# Tuning a minibinder against a STAS domain

The target is a STAS domain-containing protein from the Rhizobium/Agrobacterium group.

Target sequence: MDTPKQYYESINLPDVLSIRSASELYSKFIDEFDSNDTIVVSISESAEADLSFIQLIESARRQAKADGKTFKLSMPARGSVLKVLERAGFIESFDQEDENFWLHKEVKL

Starting binder: MSVQLIFLYEAYEIAMEPGISDRGRRRRFEAILEGLEIIIEESKSEEDKSLAKELYRQIRYDLKNL

Predicted structure:
Amino acid sequence: MDTPKQYYESINLPDVLSIRSASELYSKFIDEFDSNDTIVVSISESAEADLSFIQLIESARRQAKADGKTFKLSMPARGSVLKVLERAGFIESFDQEDENFWLHKEVKL
Amino acid sequence: MSVQLIFLYEAYEIAMEPGISDRGRRRRFEAILEGLEIIIEESKSEEDKSLAKELYRQIRYDLKNL
């Protein structure tokens, strides 16, 4: 009998995803990574984000890879998050993994 | 150093990596400056404000030299 299939923990984020809330968000991610092998982050379409949030997510991605854990967004980036990615030049430097992670662009021929 | 400021310093290190185009690097710098301005205006920590001003000055210099 295997342990219960708790294959991931969904993190629901507040509407303010900016430098003002970064400490609280970071603590939340640290707690979740300690407890889970798969972490899915839910970002509201109306959420307001800035560069510090993008860096928080990128740091979490790197940590998950280093630990062999799975880190995903429940929805593709949109709204304020997408705008920050565009303004900060992330999208023009995306490789295929970045496009899959941030934009859910997995459509194959 | 606060978590907010740590992430902006990390963003700066990444923006300075080779392989990023000058246009992409400029965009990242400008976004970092926006975050630093918020820390400078709103942080309750004088140490964080001072460190944010220091990075702000460094990025303004880097922008002039792109």

The starting design, our first lead, has 66 residues and three helices. The prediction cannot place it reliably on the target, so its contacts are unknown. Every structure here, and every verdict on binding, is computed rather than measured.

## 1. I14D and R28I

I14 in the binder's first helix becomes aspartate, and R28 in its second becomes isoleucine. Neither has a known partner. The mutant is a poorer predicted binder and also lacks a dependable position, so contacts cannot tell us which change hurts.

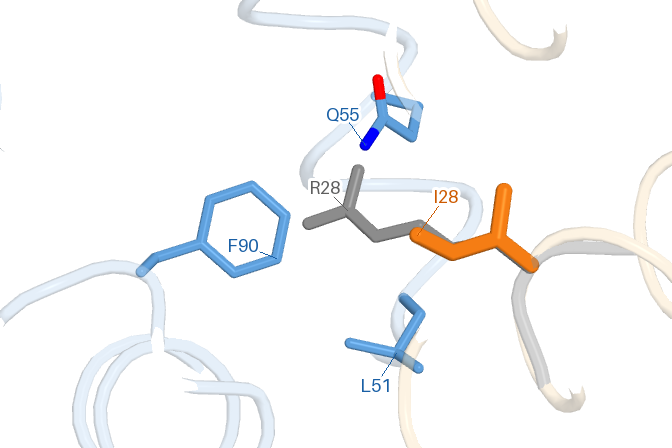
R28I near target L51, Q55 and F90, with the old binder overlaid on the new pose; old side chains are gray, new ones orange and target residues blue. The close-ups each come from a single predicted structure, whose polar contacts are dashed; some don't hold up in repeat predictions, and the text doesn't count them.

## 2. R27Q

Glutamine removes the charge from binder R27, another helix 2 residue with no established contacts. Predicted binding is about the same, and the binder's placement stays uncertain.

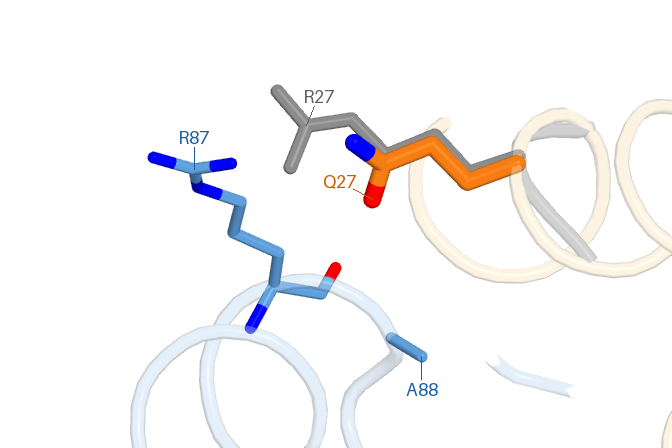
R27Q beside target R87 and A88, with the old binder overlaid on the new pose.

## 3. F7V and L8K

Two hydrophobic residues in helix 1, both without known partners, give way to a smaller valine and a charged lysine. The pair is computed to be neutral. No trustworthy interface emerges to explain why.

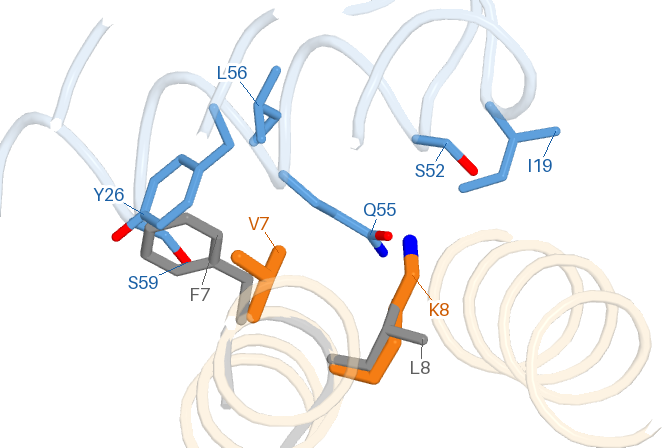
F7V and L8K near target I19, Y26, Q55 and L56, with the old binder overlaid on the new pose.

## 4. R23E and R27M

Two helix 2 arginines, neither with assigned contacts, become glutamate and methionine. Despite the shift in charge, expected binding hardly moves, and the docking remains unresolved.

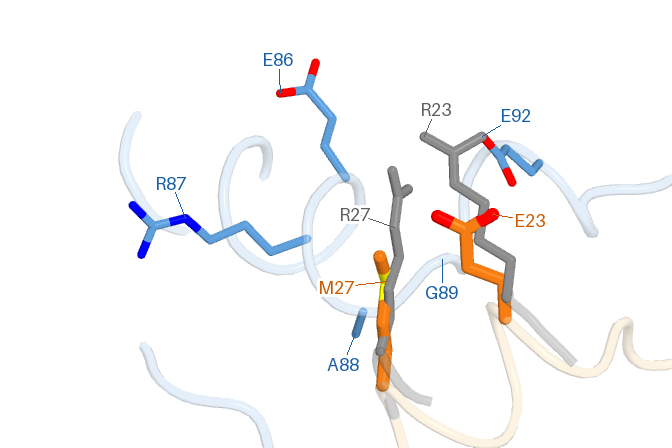
R23E and R27M with target E86, R87, A88, G89 and E92.

## 5. R28M

Binder R28, its partners still unknown, now changes alone to a long but uncharged methionine. This is computed to be unfavorable. The mutant has no settled pose, but both hydrophobic replacements have now come with a setback, suggesting that arginine's polar tip matters.

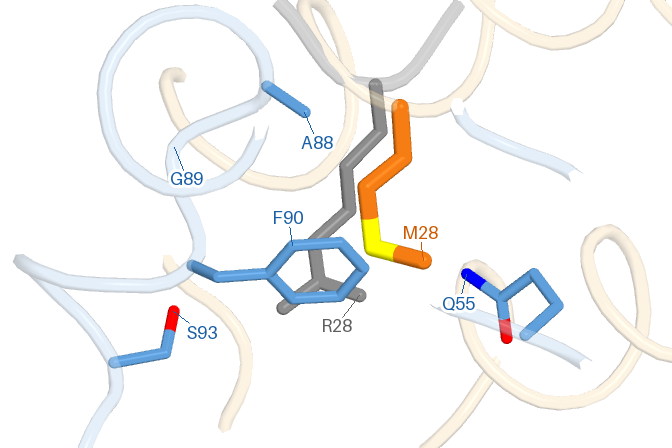
R28M with target Q55, A88, G89, F90 and S93.

## 6. E42W

A bulky tryptophan replaces E42, which lies late in helix 2 and has no defined contacts. The mutant is expected to be a weaker binder. With neither version reliably docked, the cause is unclear.

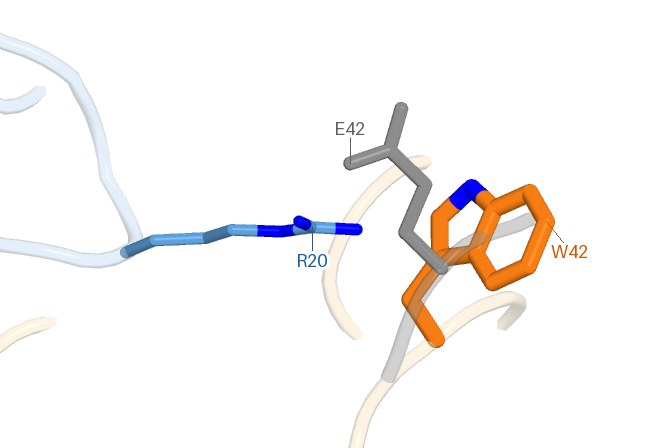
E42W beside target R20.

## 7. R27K

Binder R27, still without an assigned partner, becomes lysine, a shorter side chain with the same charge. The mutant is a better predicted binder and becomes the current lead.

The binder now takes up a well-defined position. K27 lies against the target's R87, A88 and G89 and forms a salt bridge with its E92. Glutamine and methionine cannot make that bridge, but arginine could, so lysine's reach or compact tip probably matters along with its charge.

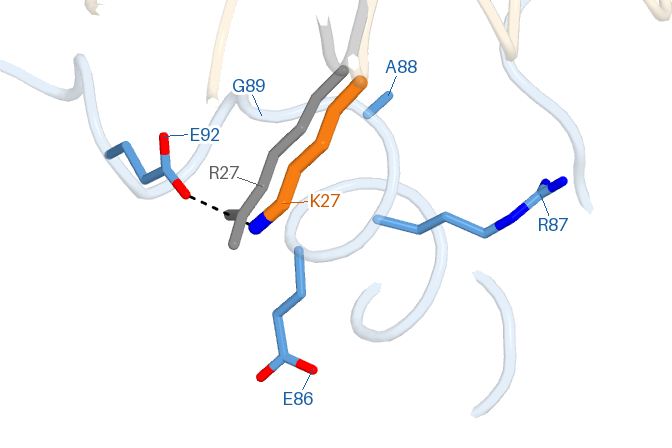
R27K with target E86, R87, A88, G89 and E92.

## 8. R28E and A31S

In helix 2, R28 becomes glutamate and A31 serine. The arginine hydrogen-bonds to the backbone of target A88 and leans on target F90, while the alanine touches target L51 and A88.

This is a far poorer predicted binder, and the defined pose disappears. Glutamate cannot donate a hydrogen bond to a backbone carbonyl, a limitation shared by isoleucine and methionine. That makes R28E the likelier culprit, although A31S may contribute.

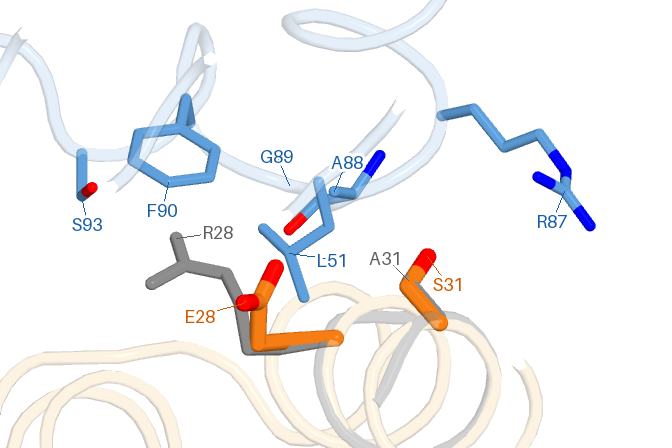
R28E and A31S near target L51, A88, G89 and F90, with the mutant overlaid on the earlier design's pose.

## 9. F7L

Leucine replaces binder F7, whose ring extends from helix 1 to the target's A22, Y26, Q55 and L56. The mutant is expected to be a much stronger binder and takes over as the current lead.

L7 keeps only Q55 and L56 as partners, while binder R28 gains a hydrogen bond to target S93. Perhaps the ring is too bulky to let the helix sit well. Valine brought no such gain, but it is shorter and was tried alongside L8K in a binder with no settled position.

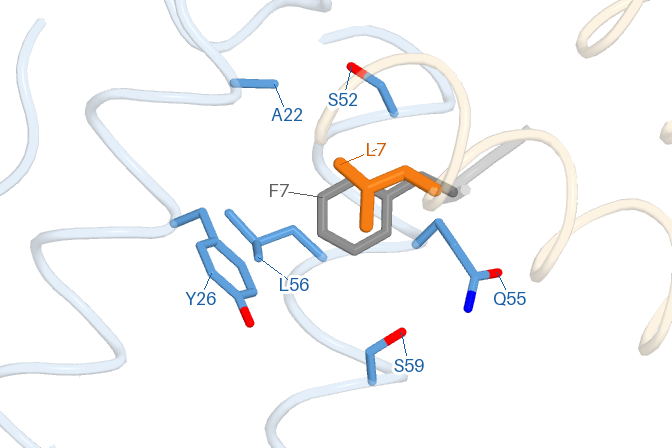
F7L with target A22, Y26, Q55 and L56.

## 10. S21V and R23E

Binder S21, in the loop before helix 2, becomes valine, and nearby R23 becomes glutamate. Both old residues only graze target E92. Predicted binding is essentially unchanged, so neither change is kept.

V21 rests against E92, while E23 stays marginal. Binder R28 trades target S93 for backbone hydrogen bonds to target A88 and G89. The two altered positions seem peripheral.

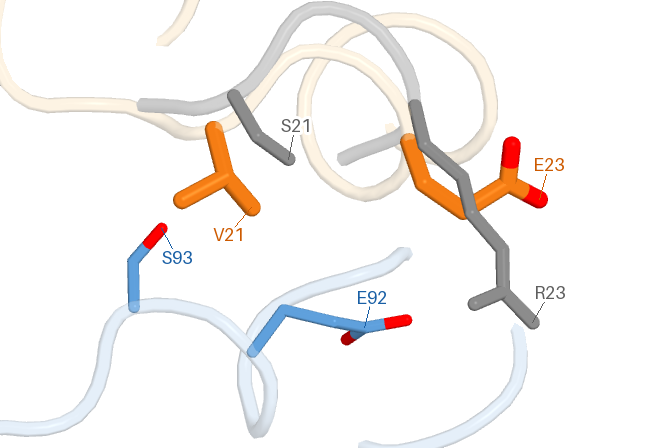
S21V and R23E with target E92 and S93.

## 11. Q4P and I6M

Near the start of helix 1, Q4 becomes proline and I6 methionine. Q4 touches target I19 and A22 and hydrogen-bonds to S23 and the I19 backbone; I6 has no consistent partner. The pair is computed to be favorable and joins the current lead.

P4 gives up the hydrogen bonds but stays against I19 and A22, and M6 reaches target Y26. Binder L7 adds target S52, and binder R28 leaves target S93 to nestle against A88 and bond to its backbone. Proline often suits a helix's first turn, and flexible methionine suits an aromatic neighbor, so either change could be responsible.

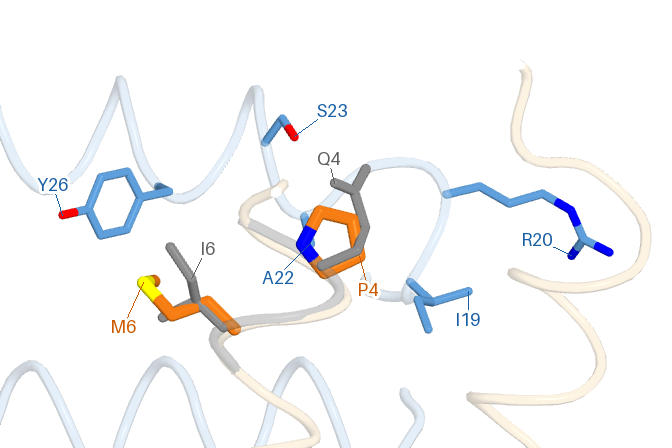
Q4P and I6M with target I19, A22, S23 and Y26.

## 12. A31E and I38V

Along helix 2, glutamate replaces A31, which touches target L51 and A88, and valine replaces I38, which touches target I19. The mutant is expected to bind about as well as the current lead and is set aside.

The old contacts at both positions survive, and E31 adds a salt bridge to target R87. However, binder E34 loses its own bridge to R87, K27 loses touch with that arginine, and R28 eases off target A88. The new bridge may simply replace the old.

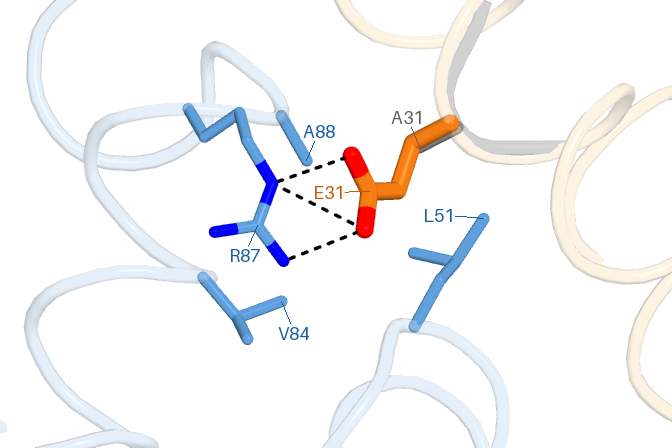
A31E with target L51, V84, R87 and A88.

## 13. K53R

Binder K53, in helix 3, has no lasting contact with the target and becomes arginine. The change is computed to be neutral. R53 finds no partner either, as suits a position outside the interface, though binder R28 loses some contact with target A88.

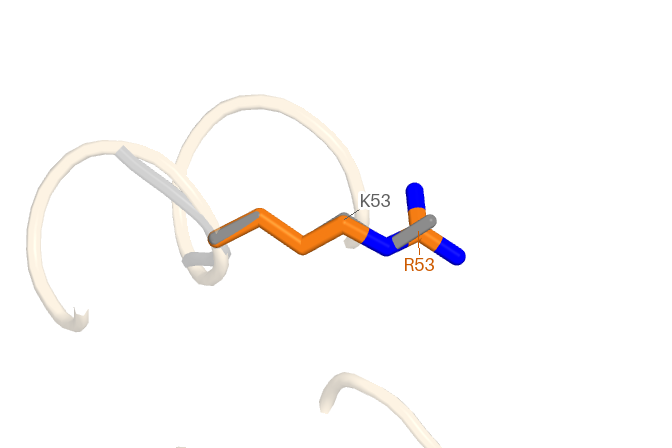
K53R, with no target residue close enough to draw.

## 14. P4Y and E34D

Tyrosine replaces binder P4, which sits against target I19 and A22. Aspartate shortens binder E34, the salt-bridge partner of target R87. Predicted binding stays level, and the current lead stands.

Y4 touches target I19 and S52, while D34 loses the bridge. Binder L8 and I38 slip off target I19, and A31 off target L51. In exchange, binder E17 bridges to target R62 and K27 presses closer to target E92. Gains and losses may cancel.

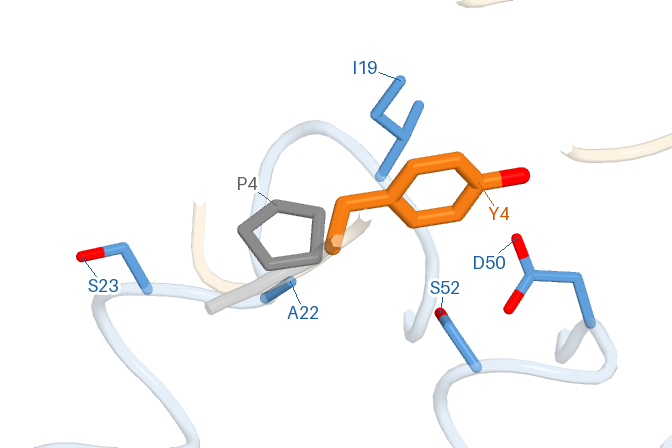
P4Y with target I19, A22, S23, D50 and S52.

## 15. E10L

Binder E10, in helix 1, lies against target Q55 and hydrogen-bonds to S59. Swapping it for leucine makes no real difference to predicted binding, and the change is dropped. L10 keeps the Q55 contact without the hydrogen bond, which therefore seems dispensable.

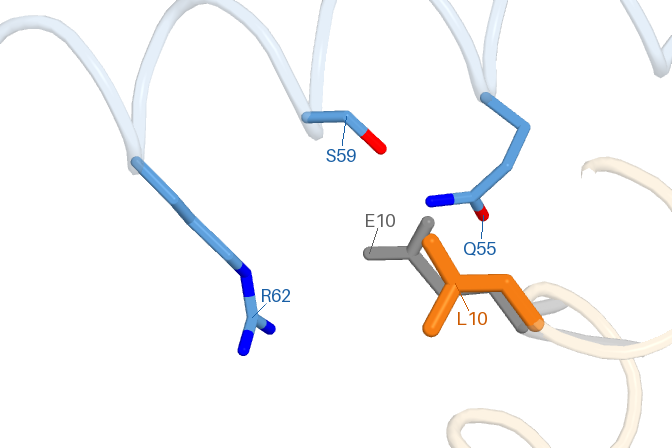
E10L with target Q55, S59 and R62.

## 16. A31E and G35L

Binder A31, against target L51 and A88, again becomes glutamate. One turn along helix 2, leucine replaces G35, which only brushes target I19. The mutant is a better predicted binder, and both changes are kept.

L35 reaches the target's I19, D50, L51 and S52. E31 again takes over the target R87 bridge from binder E34, and binder E17 pairs with target R62. Binder L7 loses target S52, and K27 loses target R87. Since A31E brought no gain with I38V, leucine is the likelier contributor, filling space glycine leaves empty and probably steadying the helix. It was never tried alone, however.

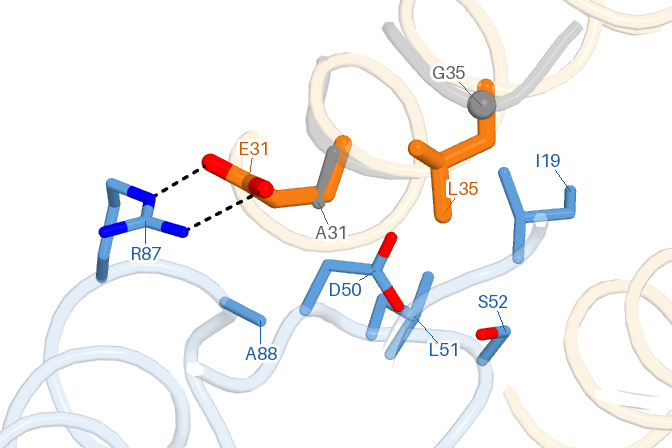
A31E and G35L with target I19, D50, L51, S52, R87 and A88.

## The resulting design

This last mutant is the best overall, carrying Q4P, I6M, F7L, R27K, A31E and G35L. It has a confidently modelled interface and is a far better predicted binder than the start.

Final binder: MSVPLMLLYEAYEIAMEPGISDRGRRKRFEEILELLEIIIEESKSEEDKSLAKELYRQIRYDLKNL

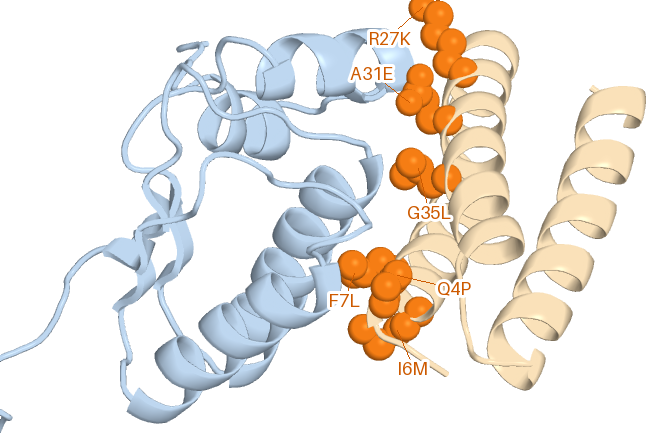
The final complex, with the target pale blue, the binder pale orange and changed side chains as orange spheres.

## What this target wants

The predictions favor two helices presenting a hydrophobic core with charged edges. In helix 1, the clearest preference is leucine at 7, against target Q55 and L56. Binder V3, P4 and M6 cover the surface formed by target I19, A22, S23 and Y26, although position 4 appears tolerant.

In helix 2, the favored design has leucine at 35 and isoleucine at 32 against target L51, with L35, I38 and I39 around target I19. The predictions favor lysine at 27 for target E92, and arginine at 28 for the backbone of target A88 and G89. Binder E31, E17 and E42 meet target R87, R62 and R20 respectively, though none of these bridges is shown to help on its own.

The predictions argue against replacing R28 with a hydrophobic or acidic residue, and against phenylalanine at 7 or tryptophan at 42. The changes tried at binder positions 10, 21, 23 and 53 offer little.